The site on this bacterial putative pre-16S rRNA nuclease posed a problem of mixed chemistry. Its helices and a short strand offered nonpolar side chains interspersed with acidic, basic and hydrogen-bonding groups, and a 63-residue minibinder had to accommodate them all. The structures and effects on binding described here were computed rather than measured, and are at best a prediction model's reasonable guesses.

Target sequence: MVALALDIGEVRIGIAASDRSGRVAAPVKVLPAAEVEAVSRSFRTILEDYEPDILVCGLPRTLAGEEGPQAARVRDVARRVAEQTGIPIAFTDERLSSAEAKRILRAEGLSERKMRGKVDMIAASLFLQSWLDARAERSGTADGRPCPSLHERTDRGERIP

Starting binder: SKEAERLFDLMEEMMGKIMAGTMSPKEFEEKMKRMRKFLKGPDGKFAEVLMKYLEKVFRKLRR

Folding the sequences together gives this model.
Amino acid sequence: MVALALDIGEVRIGIAASDRSGRVAAPVKVLPAAEVEAVSRSFRTILEDYEPDILVCGLPRTLAGEEGPQAARVRDVARRVAEQTGIPIAFTDERLSSAEAKRILRAEGLSERKMRGKVDMIAASLFLQSWLDARAERSGTADGRPCPSLHERTDRGERIP
Amino acid sequence: SKEAERLFDLMEEMMGKIMAGTMSPKEFEEKMKRMRKFLKGPDGKFAEVLMKYLEKVFRKLRR
């Protein structure tokens, strides 16, 4: 199972991908948001190269720690991309380490153009890795083999097939 | 900062080699040692995040 993570921002979208076994996340590229949203050639090339089985999108929080207008935008962009590509989508809460890493990186004056792309790719890779790890633990194995037909995920909902 | 840029460059280099399967355990240890020097500096938390991530990736890909 190959997962592709999108760290959806207004200007840029950071992209990370899992390995073919779905165990390890690595940064891939950053693209202008418009190119990902329109599924332009640049993004289509990535989709062709990785052939992901699922898109994983991180949900940002407001300063108050709630889902706000940015999270709503992320959900909207993700749905449009999923509809255009036919690839199912999962949302994950940005883990504290992912959000803290972005804050630390930006606080160091890493707002220069080339550094911003690196931050976005790393953030995508970090939350994708957390998502993969949680999925592997839920499956009862670390080899990435899923349980039979477990499509639904909830924080509290335990589904025994 | 210049130090944070150095950390990014080192992480990117390591990740590329790890994913390509061209990173030996000896080379990984040497590069991690270089990253470890940043732990006591102002970018210590940032370096720790990157090192934990790289170690996890390298371990998982070695099977």
């Amino acid at each position: 199972m190959v997962a592709l993570a999108l760290d959806i921002g207004e200007v840029r979208i950071g992209i990370a991908a899992s390995d073919r076994s779905g165990r390890v996340a690595a940064p891939v590229k950053v693209l202008p948001a418009a190119e990902v949203e329109a599924v332009s050639r640049s993004f289509r090339t990535i989709l062709e190269d990785y052939e992901p089985d699922i898109l994983v999108c991180g949900l940002p929080r407001t300063l108050a720690g709630e889902e706000g207008p940015q999270a709503a935008r992320v959900r909207d962009v993700a749905r449009r991309v999923a509809e255009q590509t036919g690839i199912p989508i999962a949302f994950t809460d940005e883990r504290l380490s992912s959000a803290e890493a972005k804050r630390i990186l930006r606080a160091e004056g890493l707002s220069e153009r080339k550094m911003r792309g690196k931050v976005d790719m790393i953030a995508a890779s970090l939350f994708l890795q957390s998502w993969l790890d949680a999925r592997a633990e839920r499956s009862g194995t670390a080899d990435g083999r899923p349980c039979p037909s477990l499509h639904e995920r909830t924080d509290r909902g335990e589904r025994i097939p | 900062s210049k130090e944070a840029e150095r950390l990014f460059d080192l992480m990117e280099e390591m990740m590329g080699k790890i994913m390509a399967g061209t990173m030996s355990p000896k080379e990984f240890e040497e590069k991690m040692k270089r990253m470890r020097k940043f732990l006591k500096g102002p970018d210590g938390k940032f370096a720790e995040v990157l090192m934990k991530y790289l170690e996890k990736v390298f371990r998982k890909l070695r099977r």

The binder met the target mainly through its first and third helices. The first lay along target Met115, Lys118, Val119 and Ile122 and reached the strand at Ala26 and Pro27. The third ran from target Ala101 and Leu105 past Ser125 to Val24 and Asp133. Each variant was built on and compared with the reference, meaning the best design so far, beginning with the starting binder.

Asp43Tyr changed a binder loop residue whose carboxylate sat close to that of target Glu108. In the prediction, the mutation seemed to help binding, and the variant became the reference. Tyr43 rested against Glu108, while binder Glu5 gained a salt bridge to target Lys114. Replacing a repulsion between acids with a neutral packing surface probably accounted for the gain.

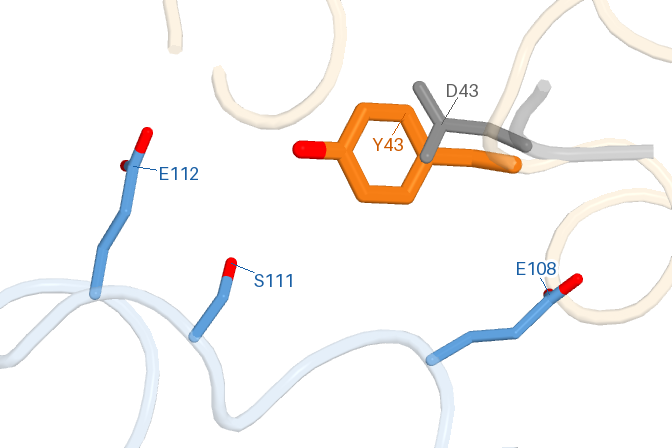
Asp43Tyr near target Glu108, Ser111 and Glu112, with the old binder laid onto the new pose, the old side chain gray, the new one orange and target residues blue. In every panel, a dashed line is a polar contact in that particular model; the text goes by what most predictions agree on, which may be fewer bonds.

Tyr53His altered a third-helix residue that hydrogen-bonded to target Ser125 and the Ala25 backbone and lay against Ser125, Leu126 and Gln129. The variant was predicted to be affinity-enhancing and was carried forward. Histidine kept the same partners, and binder Tyr43 picked up target Leu110. The local contacts did not explain the gain, though a smaller ring may have made those hydrogen bonds with less strain.

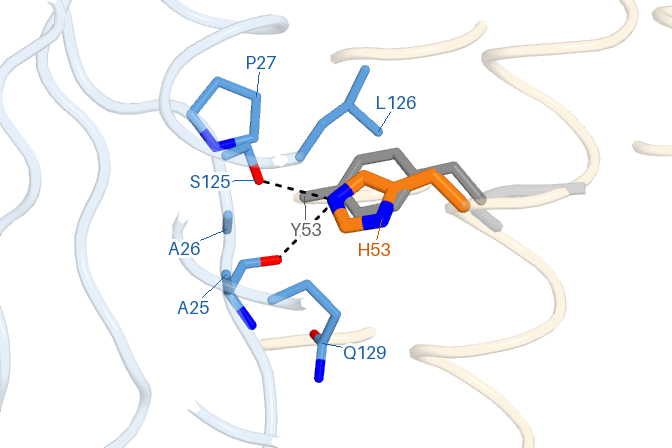
Tyr53His among target Ala25, Ala26, Pro27, Ser125, Leu126 and Gln129.

Lys56Gln/Lys60Asp replaced third-helix lysines that each formed a salt bridge with target Asp133. Lys56 also touched target Gln129, while Lys60 touched Val24 and had a backbone hydrogen bond with Arg23. The pair made the modelled binder bind far worse, and the reference stood. No reliable placement emerged, so new contacts could not be read. Removing positive charge and adding an acid near Asp133 was a likely cause, but neither mutation was isolated.

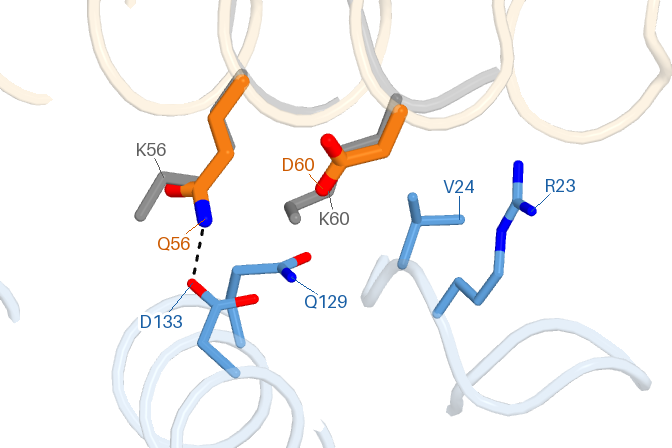
Lys56Gln/Lys60Asp with target Arg23, Val24, Gln129 and Asp133.

Lys45Gly removed a side chain early in the third helix, where the lysine leaned on target Ile104 and shared a backbone hydrogen bond with Glu108. The mutation seemed not to matter for predicted binding and was not kept. Glycine preserved the hydrogen bond and lost the Ile104 contact, suggesting that the lysine side chain contributed little.

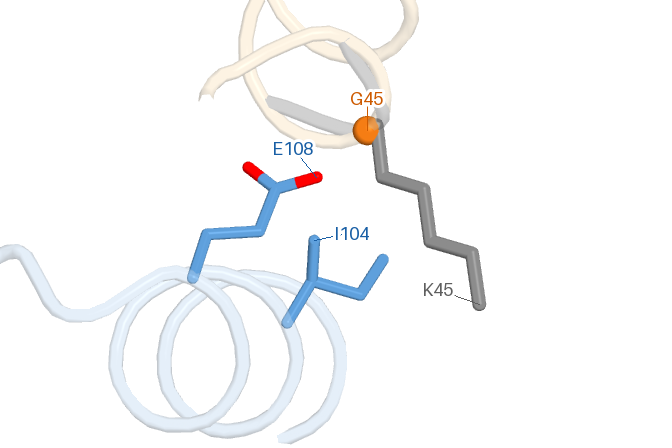
Lys45Gly beside target Ile104 and Glu108, with the old binder laid onto the new pose.

Leu50Ala shortened a third-helix residue that sat against target Ile122. The variant was computed to be strongly affinity-lowering and was set aside. Alanine made no consistent contact with the target. The truncation probably left a hollow in the nonpolar part of the interface, and may also have loosened the packing between the binder's own helices.

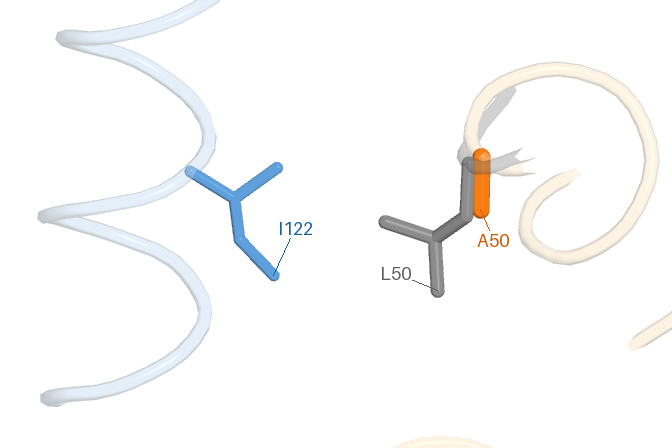
Leu50Ala opposite target Ile122.

Glu5Ile replaced a first-helix acid that touched target Met115 and lay near the similarly charged Glu112. With it, the binder was expected to bind about as before, so Glu5 stayed. Isoleucine kept the Met115 contact and removed the repulsion. It could not form the salt bridge to target Lys114 seen earlier, however, and these effects may have cancelled.

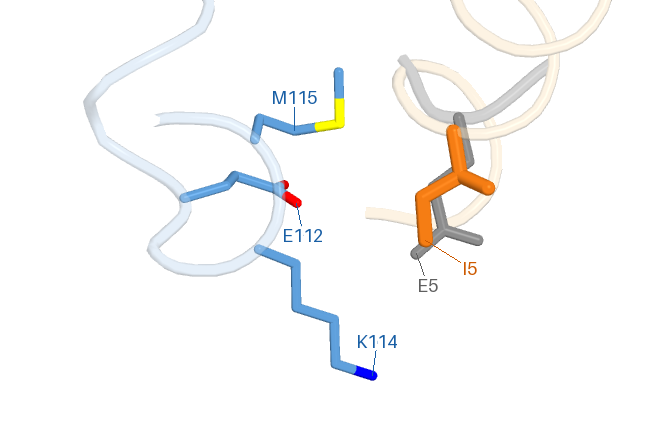
Glu5Ile with target Glu112, Lys114 and Met115.

Glu12Phe/Met35Ala changed a first-helix glutamate, salt-bridged to target Lys118, and a second-helix methionine with no lasting target contact. Together they seemed to make little difference to computed binding, and the reference was unchanged. Phe12 lay against target Pro27, Lys118, Met121 and Ile122, Ala35 stayed out of the interface, and binder Tyr43 lost target Leu110. Either both mutations were neutral or one offset the other.

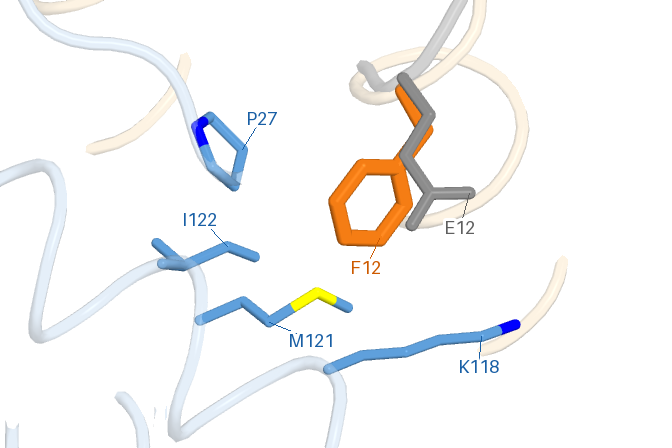
Glu12Phe, from the double variant, with target Pro27, Lys118, Met121 and Ile122.

Glu12Phe was then made alone, again giving up the salt bridge to target Lys118. This variant was modelled as affinity-enhancing and became the reference. The ring again met target Pro27, Lys118, Met121 and Ile122, and covering that largely nonpolar patch was presumably worth more than an exposed ion pair. The comparison implied that Met35Ala had cancelled the benefit, perhaps by weakening the binder's core.

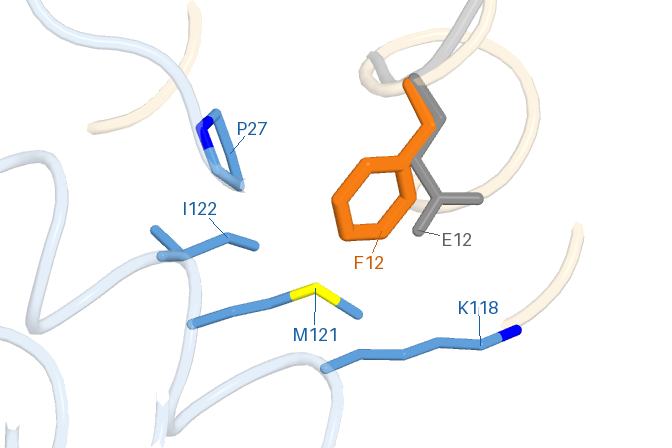
Glu12Phe alone, with target Pro27, Lys118, Met121 and Ile122.

Phe46Met/Val49Ile altered neighbouring turns of the third helix. Phe46 had touched target Leu105 and shared a backbone hydrogen bond with Glu108, while Val49 had touched Leu126. The pair was predicted to make the binder bind better, and both mutations were retained. Met46 kept the old contacts and added packing against Glu108, Ile49 reached target Ala101, Ile104, Leu105 and Leu126, and binder Lys45 regained contact with Ile104. A flexible chain beside a slightly larger branched one probably fitted more closely, although the credit could not be divided.

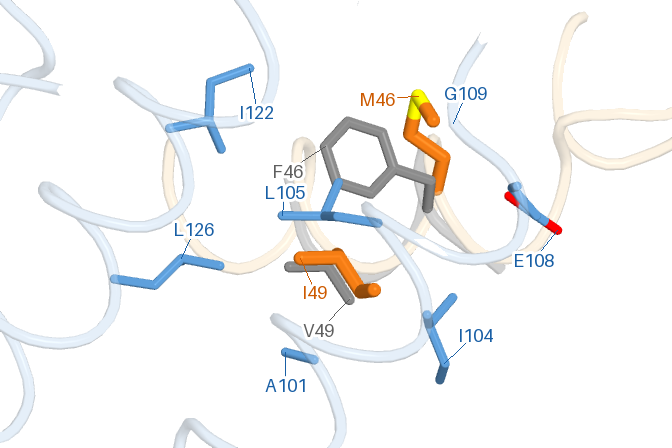
Phe46Met/Val49Ile with target Ala101, Ile104, Leu105, Glu108, Gly109, Ile122 and Leu126.

Leu61Tyr changed a residue near the end of the third helix that rested on target Val24. The mutation seemed to hurt predicted binding badly and was dropped. Tyrosine still touched Val24, so the contacts gave no explanation. Its longer, rigid side chain may have been hard to accommodate where leucine had fitted.

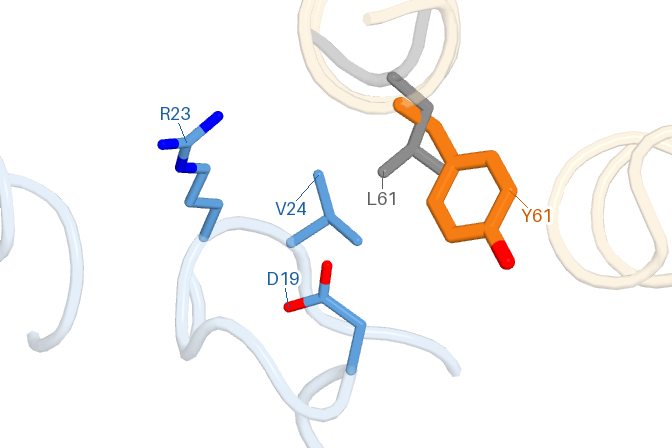
Leu61Tyr near target Asp19, Arg23 and Val24.

Ser1Thr added a methyl group to the binder's first residue, which only grazed target Glu112. The variant was predicted to be affinity-lowering, and serine stayed. Threonine gained a backbone hydrogen bond with Glu112, which did not account for the decline. In general, a hydrogen bond at a mobile chain end competes with water and need not bring a net gain.

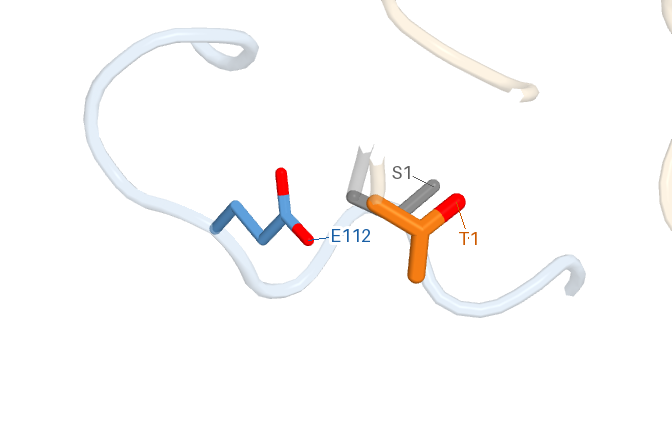
Ser1Thr beside target Glu112.

Phe8Asp replaced a first-helix ring surrounded by target Leu110, Met115, Lys118, Val119 and Ile122. It made the binder bind far worse in the model and was not adopted. Aspartate formed a salt bridge with Lys118 and still touched Met115, but lost Leu110, Val119 and Ile122. The ion pair apparently could not repay the lost hydrophobic packing and the cost of partly burying a charge.

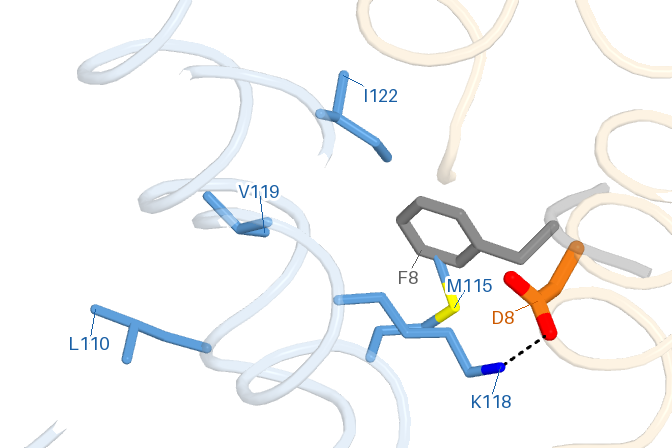
Phe8Asp among target Leu110, Met115, Lys118, Val119 and Ile122.

Met19Ile/Arg63Glu changed a first-helix methionine that touched target Asp19, Val24 and Ala26, along with the binder's last residue, whose positive charge lay near target Arg23. The pair seemed not to matter for modelled binding, and neither mutation was kept. Ile19 retained only Ala26, and Glu63 just brushed Arg23. Lost packing may have balanced relief of the repulsion, or both effects may have been small.

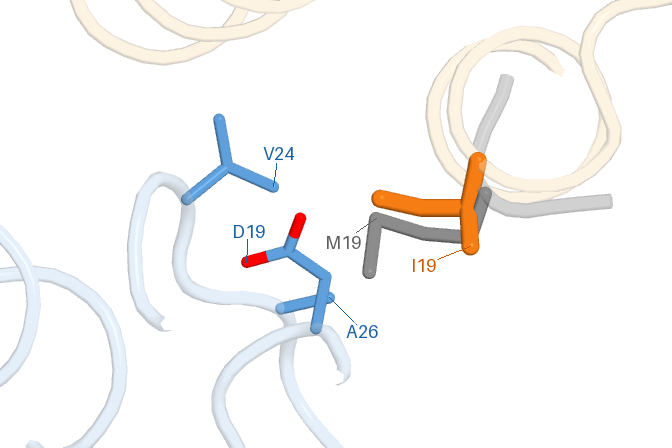
Met19Ile with target Asp19, Val24 and Ala26.

Lys45Ala trimmed the third-helix lysine that contacted target Ile104 and had a backbone hydrogen bond with Glu108. The variant was computed to be affinity-preserving, leaving the reference in place. Alanine maintained the packing and the hydrogen bond. Taken with the glycine result, this suggested that the position needed neither a long side chain nor a positive charge.

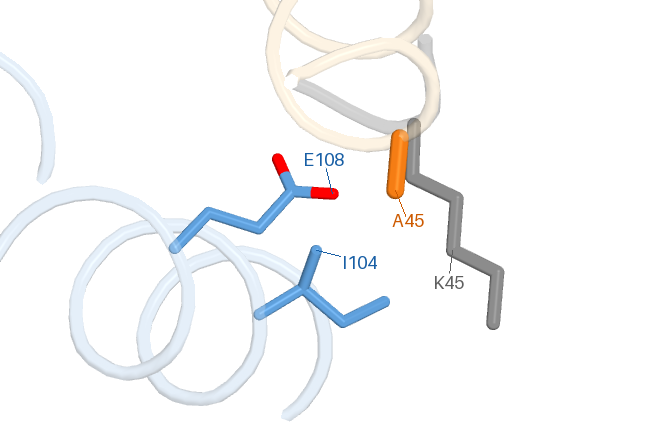
Lys45Ala beside target Ile104 and Glu108.

His53Phe exchanged the third-helix ring that hydrogen-bonded to target Ser125 and the Ala25 backbone and touched Ser125, Leu126 and Gln129. The binder was expected to bind worse as a result, so histidine remained. Phenylalanine kept the packing but lost the hydrogen bonds. Nearby, binder Met46 shifted from target Leu105 to Ile104, and binder Ile49 from target Ala101 to Glu100. Since tyrosine and histidine had each satisfied the polar groups here, a ring unable to do so was the likely problem.

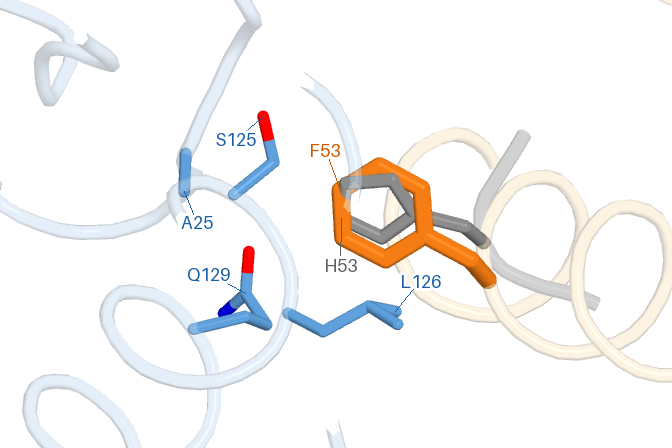
His53Phe with target Ala25, Ser125, Leu126 and Gln129.

Met46Tyr/Ile49Leu returned to the third helix, where Met46 met target Leu105 and Glu108 and Ile49 met Ala101, Ile104, Leu105 and Leu126. The mutations seemed to hurt computed binding severely and were discarded. Tyr46 touched Ile104 and Leu105 but lost the packing and backbone hydrogen bond with Glu108, while Leu49 reached only Ala101. A bulky ring and altered branching probably spoiled the fit, though their separate effects were unknown.

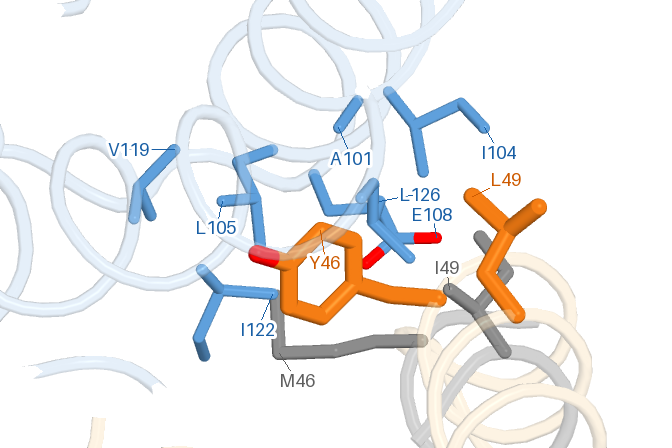
Met46Tyr/Ile49Leu with target Ala101, Ile104, Leu105, Glu108, Val119, Ile122 and Leu126.

Lys60Trp replaced the third-helix lysine that paired with target Asp133, touched Val24 and had a backbone hydrogen bond with Arg23. The variant was modelled as strongly affinity-lowering, and the reference held. Tryptophan hydrogen-bonded to target Asp19 and Ser21 and lay against Arg23 and Val24, but the salt bridge was gone. Binder Met46 gained target Ala101 and Ile104 while losing its hydrogen bond with Glu108, and binder Ile49 lost Ala101. The missing charge and a shifted helix plausibly outweighed the new contacts.

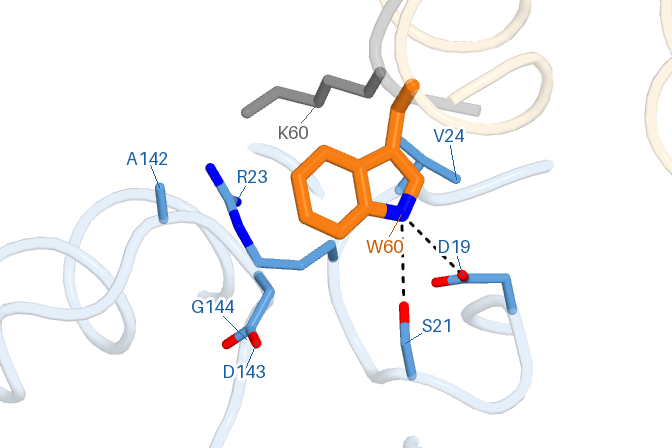
Lys60Trp with target Asp19, Ser21, Arg23, Val24 and Ala142 to Gly144.

Met19Trp/Leu61Phe put rings on the first and third helices, where binder Met19 had touched target Asp19, Val24 and Ala26, and binder Leu61 had touched Val24. The pair was predicted to make the binder bind far worse and was not carried forward. Trp19 met target Ser18, Asp19 and Ala26, and Phe61 stayed on Val24. Elsewhere, binder Met46 and His53 lost their respective hydrogen bonds with target Glu108 and Ala25, and binder Ile49 lost target Ala101. Extra bulk may have levered the third helix out of position. That agreed with Leu61Tyr, but did not establish either mutation's share.

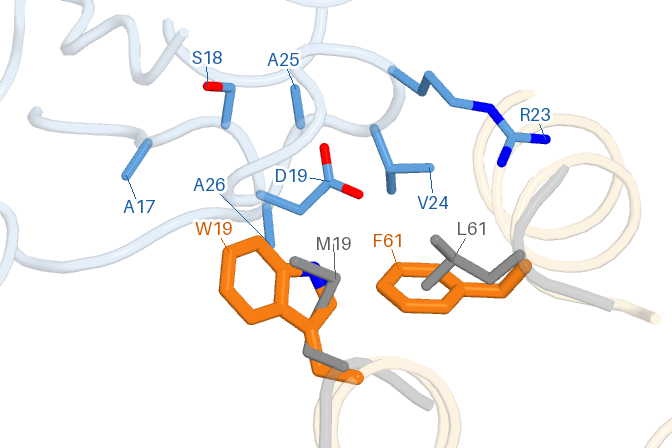
Met19Trp/Leu61Phe with target Ala17 to Asp19 and Arg23 to Ala26.

Ile49Trp enlarged the third-helix residue seated among target Ala101, Ile104, Leu105 and Leu126. In the prediction it seemed to hurt binding greatly, and isoleucine was retained. Tryptophan reached target Glu100 and Ile122 and gave up Leu105, while binder Met46 gained Ile104. Binder His53, however, lost its hydrogen bonds to target Ala25 and Ser125 and its contact with Gln129. The indole probably acted as a wedge, displacing the next turn of the helix.

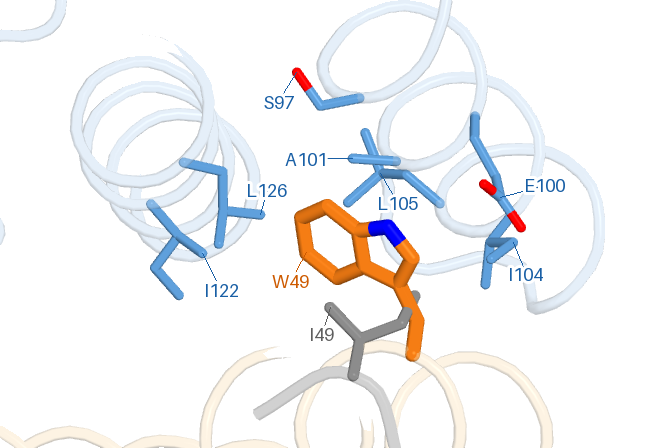
Ile49Trp with target Ser97, Glu100, Ala101, Ile104, Leu105, Ile122 and Leu126.

The best design of the series was Glu12Phe/Asp43Tyr/Phe46Met/Val49Ile/Tyr53His. It ranked far above the starting binder in predicted binding, and its interface was modelled with confidence.

Final binder: SKEAERLFDLMFEMMGKIMAGTMSPKEFEEKMKRMRKFLKGPYGKMAEILMKHLEKVFRKLRR

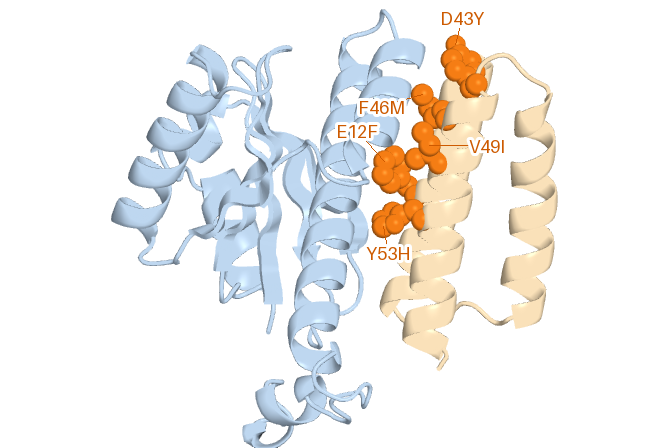
The whole final complex, with the target pale blue, the binder pale orange and the side chains that differ from the start as orange spheres.

Overall, the predictions favored a closely fitted hydrophobic centre with polar partners where the target required them. On the binder's first helix, this meant phenylalanine at positions 8 and 12, covering the surface around target Lys118 and Ile122. On the third helix, it meant medium-sized nonpolar side chains, with Leu50 against target Ile122 and the Met46/Ile49 pair over target Ala101, Ile104, Leu105 and Leu126. Binder position 53 did best with histidine, a compact ring able to hydrogen-bond to target Ser125 and the Ala25 backbone. The predictions also favored tyrosine over an acid at binder position 43, leucine at 61, and lysines at 56 and 60 facing target Asp133, with more direct evidence for Lys60.

Binder positions 5 and 45 tolerated the substitutions tried, as did 19 and 63 in the Met19Ile/Arg63Glu pair. The predictions argued against an acid at position 8, threonine at 1, a ring without hydrogen-bonding groups at 53, and truncation of Leu50 or, by inference, Met35. They also disfavored new aromatic bulk at 49, 60 and 61, and the paired mutations that put tyrosine at 46 or tryptophan at 19. Larger side chains often reached new target residues, but were favored only where the rest of the interface stayed in place.